# Editing a minibinder against a Gilvibacter phosphotyrosine phosphatase domain protein

A site that combines an exposed β-strand, acidic side chains and a hydrophobic patch poses a mixed chemical problem: a binder has to pair with backbone, accommodate charge and cover nonpolar surface all at once. Here a 64-residue minibinder was edited against such a site on a phosphotyrosine protein phosphatase I domain-containing protein from Gilvibacter. All structures and binding changes were computed, with a model scoring each interface and nothing measured in the lab.

Target sequence: MIGALKQRSVLKQLRKAIGQQKRELPTGQLQSVLLLSQNGLTVNAQAVASLAKKLQLPVADIWFREFTTGIKPEELGPEQWCKKHFGWQGKLLTDDAAAFQAKDFDLIVAYYWSENPLLDNLIASKPNAFRVGTAGGNEALYDLIIDTPKGDWAAFENELIKYLTILKLCP

Starting binder: QKKKTYSYKFKPPGDGEAILTVRIEETDGGEETVRDVAVKNERFAEILLDYVEKKIKEAEEENQ

Backbone model:
């Protein structure tokens, strides 16, 4: 099946990237953030604004994208993705794909409780970002794994800021 | 009352990455919570380990 072959191409790219990347992780204050989530986890504009405030960043320096299932592509908002937005080897097919490819993120927050190879491959394509994820995701990708109740953004954010501060990546 | 206990397991680098896993157990008014965190980079694991060891030492001094 073409869909199965496409999925295998994403998984192969992800395993290659995890095993072979040279990484230069941040040594100081984080200045650009990619926040990735999935529908049903209720990350909203208030959550993004709270994170920006605690990181002492403009809201515009936090890029938020939500992976969706069960929503028609034509009904998606500008911060929402679905499977059709990803091509062979997991390449992003959205209008802003070139901007995403060019953007250097200091921090990627994988706020989802599943192994999502499409999102995981996007994370792996940014080797120099500090990577934070949940205990329910693909832990092999992450530099920091935070274990808080699924969907409890306030608990996750509290732990995130605490450990970024301890690790001297947050003021 | 409130009590917070830190424990950790450190796997130093060998064939792979260093991994520090930290467990924080908190009792507050009879309610218990557990928070786990892991760091997989050697530089960051050493920073977190220093923090955790200071917290363990502080807890030991409070219990004297």
């Amino acid at each position: 099946m073409i869909g199965a072959l496409k999925q295998r191409s994403v998984l192969k790219q992800l395993r290659k990237a995890i095993g072979q990347q040279k990484r230069e992780l941040p040594t100081g204050q984080l200045q650009s953030v990619l926040l990735l989530s999935q529908n049903g986890l209720t990350v909203n504009a208030q959550a993004v604004a709270s994170l920006a405030k605690k990181l002492q960043l403009p809201v515009a320096d936090i890029w938020f994208r939500e992976f969706t299932t069960g929503i028609k592509p034509e009904e998606l908002g500008p911060e929402q993705w679905c499977k059709k937005h990803f091509g062979w080897q997991g390449k992003l097919l959205t209008d802003d794909a070139a901007a995403f490819q060019a953007k250097d993120f200091d921090l990627i927050v994988a706020y989802y409780w599943s192994e999502n190879p499409l999102l995981d491959n996007l994370i792996a394509s940014k080797p120099n970002a500090f990577r934070v994820g949940t205990a329910g995701g693909n832990e092999a990708l992450y530099d920091l794994i935070i274990d808080t109740p699924k969907g409890d953004w306030a608990a996750f954010e509290n732990e995130l800021i605490k450990y970024l501060t301890i690790l001297k990546l947050c003021p | 009352q409130k009590k917070k206990t830190y424990s950790y397991k450190f796997k130093p680098p060998g064939d792979g990455e260093a991994i520090l896993t930290v467990r924080i157990e908190e009792t507050d008014g009879g309610e218990e919570t557990v928070r786990d965190v892991a760091v997989k980079n050697e530089r960051f694991a050493e920073i977190l380990l220093d923090y955790v060891e200071k917290k363990i030492k502080e807890a030991e001094e409070e219990n004297q």

In the starting model, the binder's third strand ran along target residues Asp143 to Asp147, while its helix lay over target Leu25, Phe130, Tyr163, Ile166, Leu167 and Leu169. Every edit was made in the binder, and each trial was compared with the parent, the best design up to that point.

## Trial 1: F44K

Binder Phe44, in the helix, rested in a hydrophobic cluster of target Leu25, Phe130, Leu167 and Leu169. With lysine in its place, the design was far inferior by the score, and no reliable complex was predicted. Exchanging a broad aromatic ring for a slim, charged side chain, with no other adjustment, probably left the cluster poorly covered.

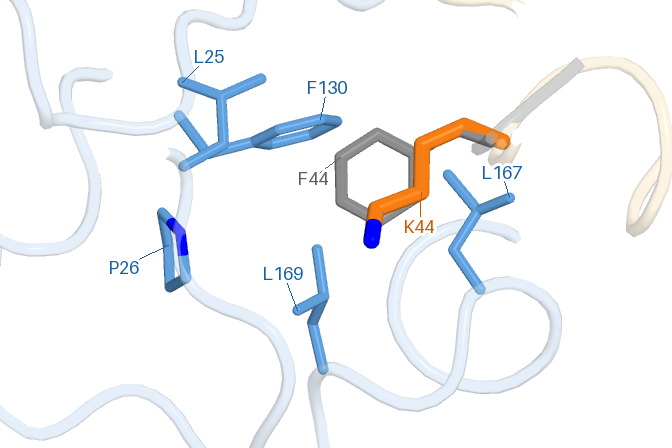
F44K beside target Leu25, Phe130, Leu167 and Leu169, with the old side chain in gray, the new one in orange and target residues in blue. Throughout, dashed lines are the polar contacts of just the one model drawn; the description keeps to bonds found in a majority of the models.

## Trial 2: E17K + F44K + Y51W

Binder Glu17 lay in a loop near the like charge of target Asp143, Phe44 occupied the hydrophobic cluster, and Tyr51 leaned on target Ile166. The score placed this variant far below the parent, again without a trustworthy pose. F44K alone had done comparable damage, so the result said little about the other edits except that they did not rescue it.

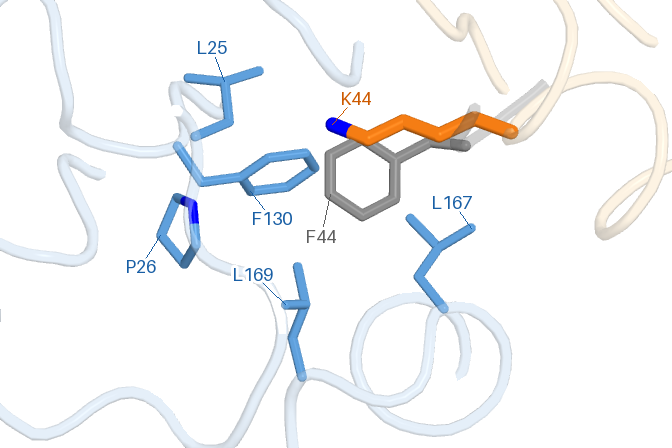
F44K, overlaid on the parent's pose, with target Leu25, Phe130, Leu167 and Leu169.

## Trial 3: V37A + A38L + V39I

These edits spanned the binder's third strand. Val37 touched target Tyr163, Ala38 contacted target Ile145 and shared backbone hydrogen bonding with it, and Val39 grazed target Asp143 and Leu144. The combination proved far inferior and could not be placed with confidence. Reshaping three consecutive side chains may have disturbed the strand's fit, but no single edit could be blamed.

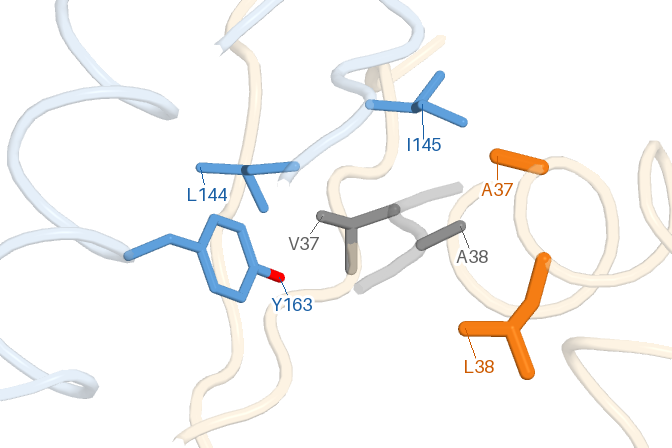
A38L and V37A, overlaid on the parent's pose, near target Leu144, Ile145 and Tyr163.

## Trial 4: Q1N + A38K + Y51W

Binder Gln1 had no lasting target contact, Ala38 was paired with target Ile145, and Tyr51 met target Ile166. This design was superior by the score and became the parent, carrying all three edits forward.

Lys38 kept the backbone pairing and the contact with Ile145, and it added a salt bridge to target Glu139. The larger ring of Trp51 reached target Lys162 as well as Ile166, while Asn1 stayed clear of the target. Elsewhere, binder Lys40 settled against Ile145, and binder Arg35 and Asp36 lost packing against target Glu159 and Asp147, respectively. Complementary charge and wider aromatic coverage were both plausible contributors, although neither was tested alone.

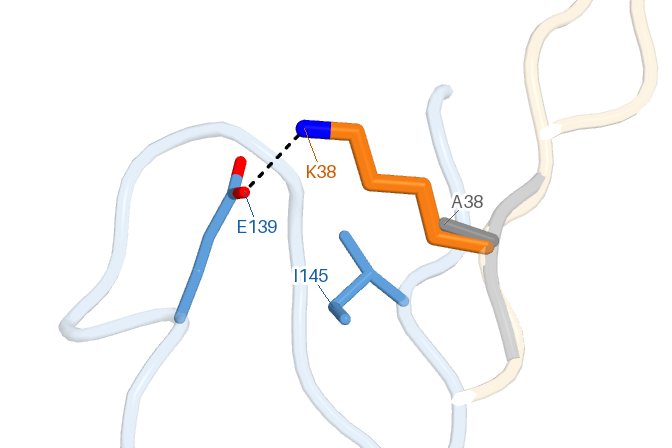
A38K with target Glu139 and Ile145.

## Trial 5: R43N

Binder Arg43, in the helix, hydrogen-bonded to the backbone of target Pro26 and lay against target Thr27. Asparagine left the score essentially unchanged, and the parent was kept. The shorter side chain made no persistent target contact, which suggested that the arginine's interactions added little, as is common for exposed polar contacts that compete with water.

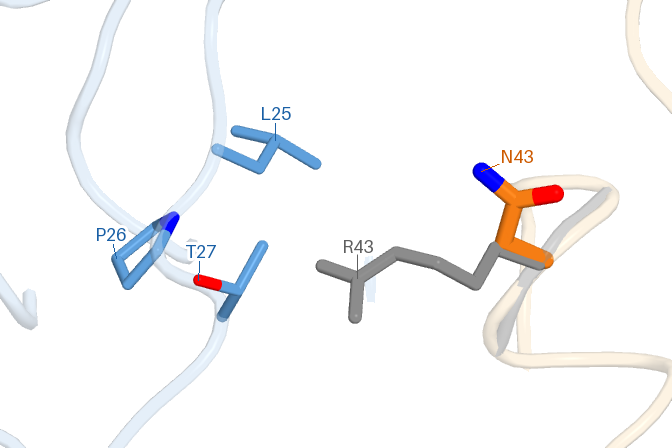
R43N near target Leu25, Pro26 and Thr27.

## Trial 6: D36N + K40M + F44I

Binder Asp36 paired through its backbone with target Asp147, despite their like charges. Lys40 hydrogen-bonded to the backbone of target Glu139 and Ala140, paired with Asp143 and touched Ile145, while Phe44 filled the hydrophobic cluster. By the score, the variant was far inferior.

Asn36 removed the repulsion but lost the backbone bond. Met40 kept the Asp143 pairing and lay against target Tyr142, Asp143 and Ile145, but had no amine to offer Glu139 and Ala140. Ile44 reached only Phe130 and Leu167. Some packing appeared elsewhere, including binder Val37 against target Leu144, while Trp51 left Lys162. The lost hydrogen bonds and thinner coverage of the cluster probably outweighed these gains.

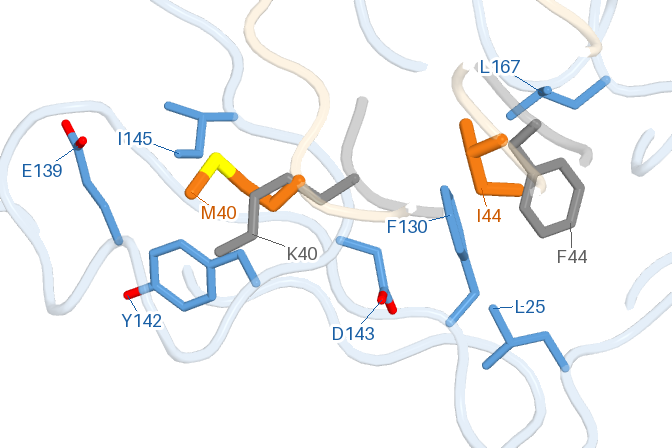
K40M and F44I among target Leu25, Phe130, Glu139, Tyr142, Asp143, Ile145 and Leu167.

## Trial 7: V37P + V39L + N41H

Binder Val37 rested on target Tyr163, Val39 lightly brushed target Asp143, Leu144 and Leu167, and Asn41, in the loop before the helix, skimmed target Leu25. The result was far inferior to the parent, with no dependable binding pose. Proline was the likeliest cause, since it lacks a backbone NH and fits poorly within a β-strand, but its effect was not isolated.

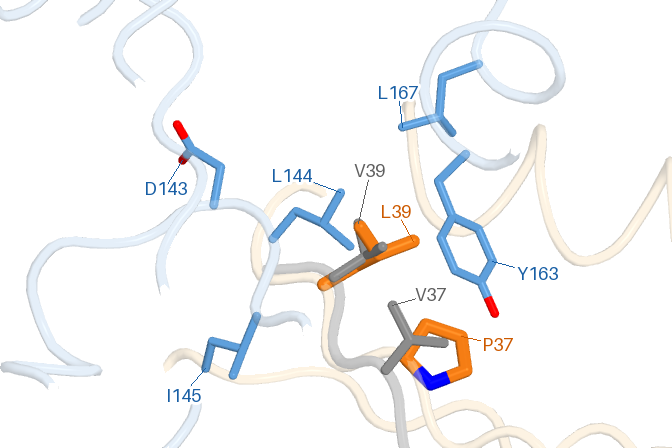
V37P and V39L with target Leu144, Ile145, Tyr163 and Leu167.

## Trial 8: I24P + R35M + L48F

Binder Ile24, in the second strand, lay at the fringe of target Lys162 and Tyr163. Arg35 loosely approached target Asp147 to Pro149, Ala155 and Glu159, and Leu48 pressed against target Tyr163. The score was far inferior, and the model found no convincing complex. Proline may have disrupted the binder's own sheet, methionine removed a positive charge near acidic residues, and phenylalanine may have crowded Tyr163.

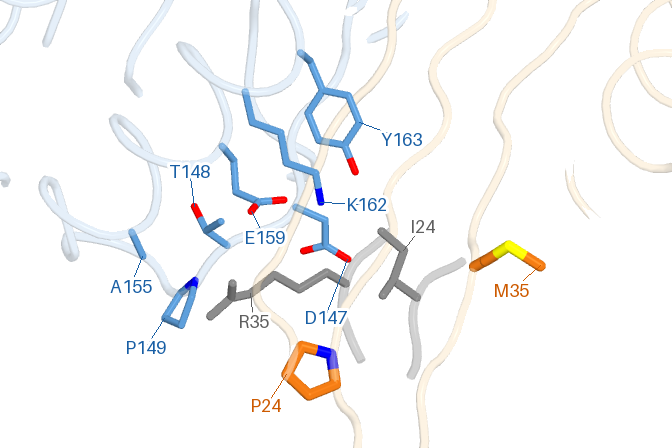
R35M and I24P, overlaid on the parent's pose, near target Asp147, Glu159, Lys162 and Tyr163.

## Trial 9: R35E + D36M + N41A

Binder Arg35 sat loosely near target Asp147 and Glu159, Asp36 paired with the Asp147 backbone, and Asn41 just reached target Leu25. This set also scored as far inferior, and its placement was uncertain. Glutamate at position 35 would bring negative charge toward an already acidic surface, which may have outweighed any relief from removing Asp36.

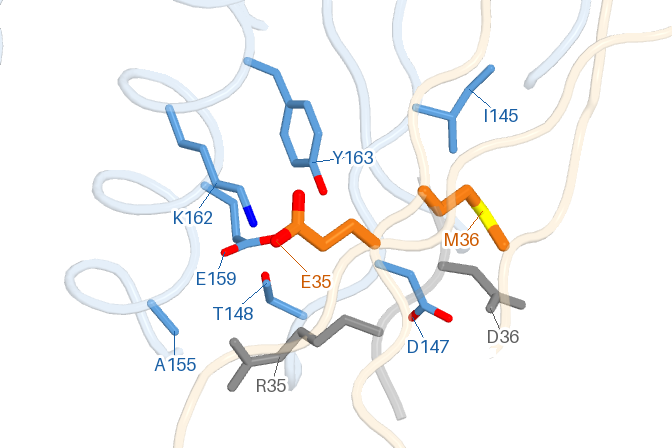
R35E and D36M, overlaid on the parent's pose, near target Ile145, Asp147 and Glu159.

## Trial 10: F44Y

Binder Phe44 contacted target Leu25, Phe130, Leu167 and Leu169. Tyrosine was about level with the parent by the score and was not carried forward. It preserved those contacts and added a hydrogen bond to the backbone of target Pro26, while binder Leu48 gained contact with target Ile166. The ring apparently did the same job, and the new bond may only have repaid the cost of taking a hydroxyl out of water.

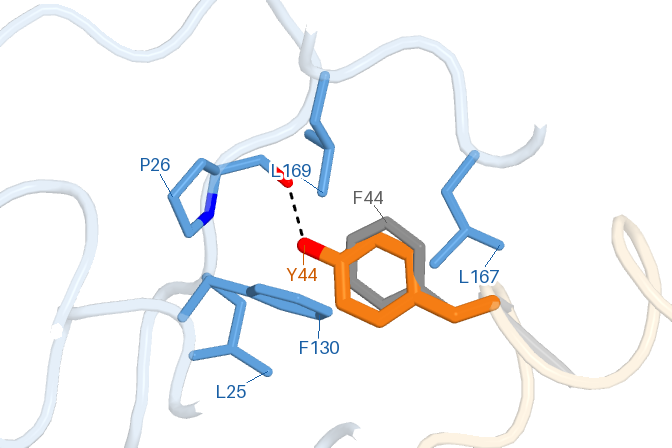
F44Y with target Leu25, Pro26, Phe130, Leu167 and Leu169.

## Trial 11: V37A

Binder Val37, in the third strand, lay against target Tyr163. The alanine variant was superior by the score and became the new parent.

Ala37 still touched Tyr163. Around it, binder Arg35 regained contact with target Glu159, Lys40 hydrogen-bonded to the backbone of target Tyr142, and Leu48 reached target Ile166, although Trp51 lost Lys162. The smaller side chain may have let the binder seat more snugly. The same edit had been part of trial 3, so that loss probably arose from its companion edits or the different parent.

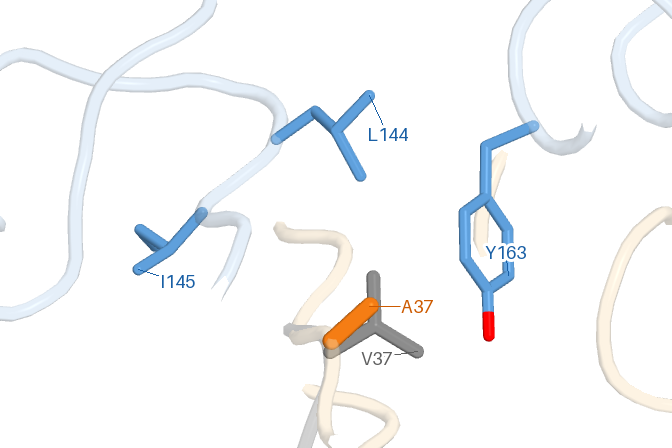
V37A with target Leu144, Ile145 and Tyr163.

## Trial 12: V22A + K40R + N41Q

Binder Val22, in the second strand, made glancing contact with target Tyr163, as Asn41 did with target Leu25. Lys40 bonded to the backbone of target Glu139, Tyr142 and Asp143 and lay along Ile145. Together the edits were far inferior by the score, yielding no credible pose. Arginine kept the charge, but its broad guanidinium group may not have fitted where the amine had, and alanine may have loosened the binder's core.

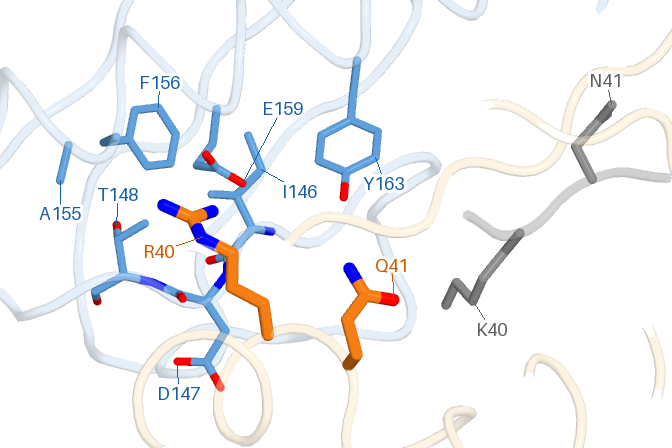
K40R and N41Q, overlaid on the parent's pose, with target Ile146, Asp147, Phe156, Glu159 and Tyr163.

## Trial 13: E17K + G29D + I56Q

In this parent, neither the binder's loop residues Glu17 and Gly29 nor Ile56 in its helix made sustained contact with the target. The variant was far inferior, and no pose was predicted with confidence. Interface contacts did not explain the loss, and an effect on the binder's own fold was one possibility.

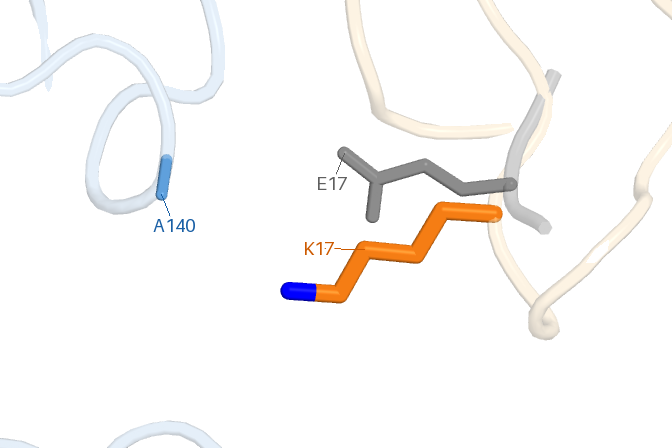
E17K near target Ala140.

## Trial 14: V39P

Binder Val39 only grazed target Asp143, Leu144 and Leu167, but it lay between the strand-pairing residues Lys38 and Lys40. Proline made the design far inferior by the score and left its position on the target unresolved. Its ring probably distorted the strand where the two backbones had to align.

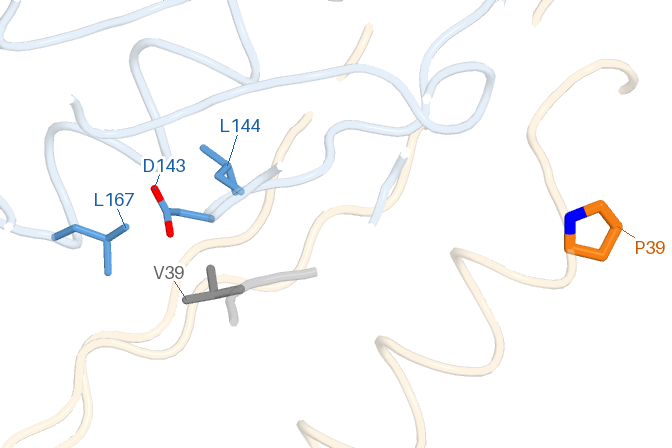
V39P, overlaid on the parent's pose, with target Asp143, Leu144 and Leu167.

## Trial 15: V39A

The same binder valine, in light contact with target Asp143, Leu144 and Leu167, was shortened to alanine. This too was far inferior, with no reliable complex. Alanine keeps the backbone NH but has less bulk and a weaker preference for strands, so position 39 appeared to need a sizeable hydrophobic side chain despite valine's sparse contacts.

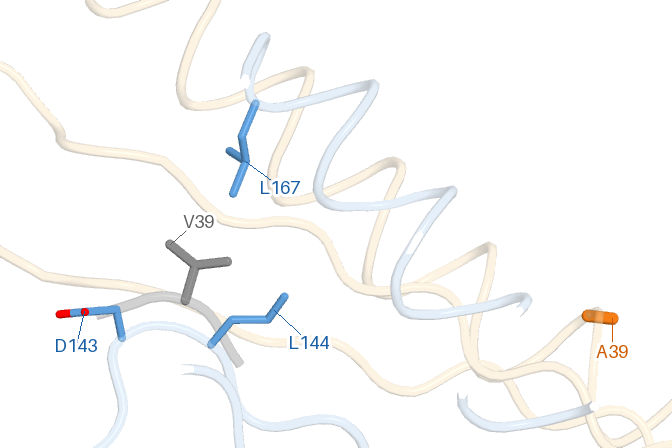
V39A, overlaid on the parent's pose, with target Asp143, Leu144 and Leu167.

## Trial 16: V39L + N41D + F44K

Binder Val39 sat at the edge of target Leu144 and Leu167, Asn41 brushed target Leu25, and Phe44 occupied the hydrophobic cluster. The score was about the same as the parent's, and the edits were not retained.

Leu39 now packed against target Phe130, Leu144 and Leu167, and Asp41 against Leu25. Lys44 laid its aliphatic stem along Phe130, Leu167 and Leu169 and hydrogen-bonded to the backbone of target Pro26, a bond that binder Arg43 lost. Binder Ile24 also met target Lys162. The contrast with trial 1 suggested that leucine supplied some of the missing hydrophobic coverage, though N41D and the edits already in the parent could also have helped.

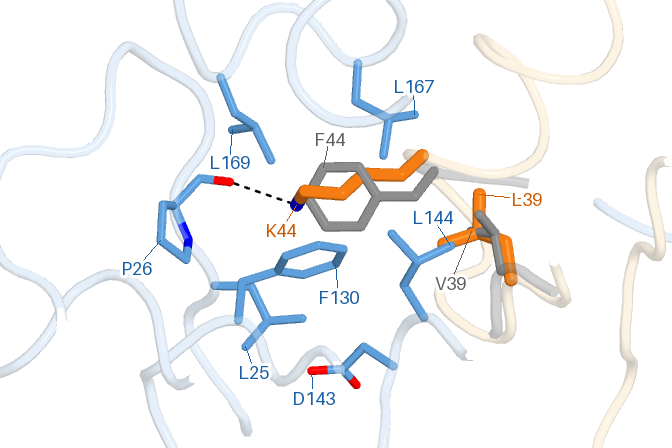
F44K and V39L, with the old binder overlaid on the new pose, among target Leu25, Pro26, Phe130, Leu144, Leu167 and Leu169.

## Trial 17: G29D

Binder Gly29 lay in a loop away from the target. Aspartate there was far inferior by the score. Asp29 likewise formed no lasting contact, and the only interface change noted was the loss of the bond from binder Lys40 to the Tyr142 backbone, which hardly explained so large a drop. The loop may need a backbone conformation that glycine adopts more easily, which could also account for trial 13.

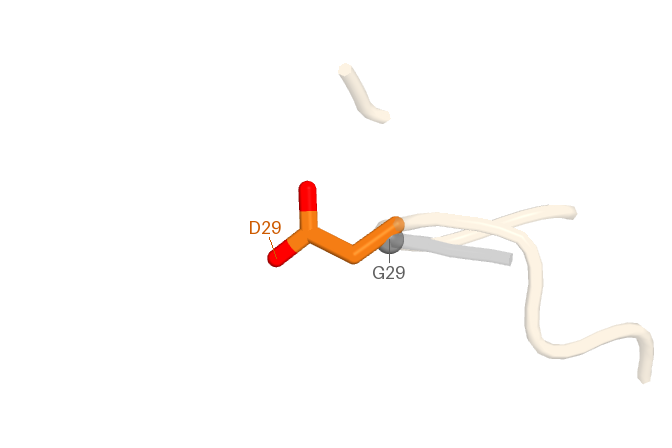
G29D, with no target residue close enough to be drawn.

## The resulting design

The best design overall came from trial 11 and carried Q1N + V37A + A38K + Y51W. It was superior to the starting binder by the score, and its interface was predicted with confidence.

Final binder: NKKKTYSYKFKPPGDGEAILTVRIEETDGGEETVRDAKVKNERFAEILLDWVEKKIKEAEEENQ

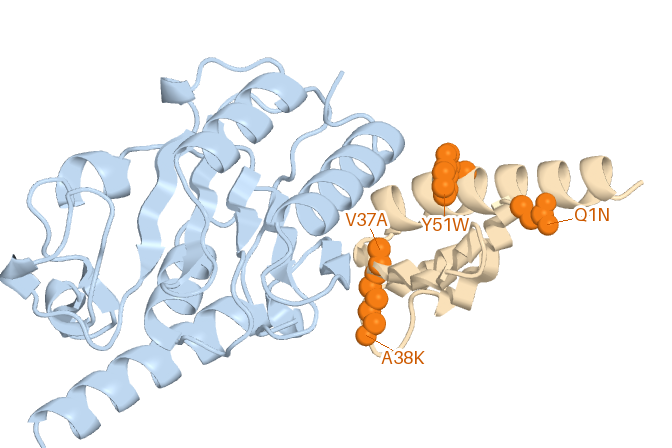
The final complex, with the target in pale blue, the binder in pale orange and side chains that differ from the start as orange spheres.

## What the predictions favor at this site

The predictions favored an intact binder strand, with positions 36, 38 and 40 pairing with the backbone of target Asp147, Ile145 and Asp143. Lysine suited both 38, where it reached target Glu139, and 40, where it bonded to nearby target backbone, although neither was tested in isolation. Position 37 did best with a small alanine against target Tyr163, whereas 39 called for valine or, in one combination, leucine.

On the helix, the predictions favored phenylalanine or tyrosine at 44 over target Leu25, Phe130, Leu167 and Leu169. Binder Ile47, Leu48 and Trp51 extended this nonpolar face across target Leu167, Tyr163 and Ile166, while Arg43 appeared dispensable.

The changes to avoid were proline in the strands, alanine at 39, aspartate in place of Gly29, and removal of the ring at 44 without compensating packing nearby. Replacing Arg35 or Lys40 also accompanied large predicted losses, though only alongside other edits.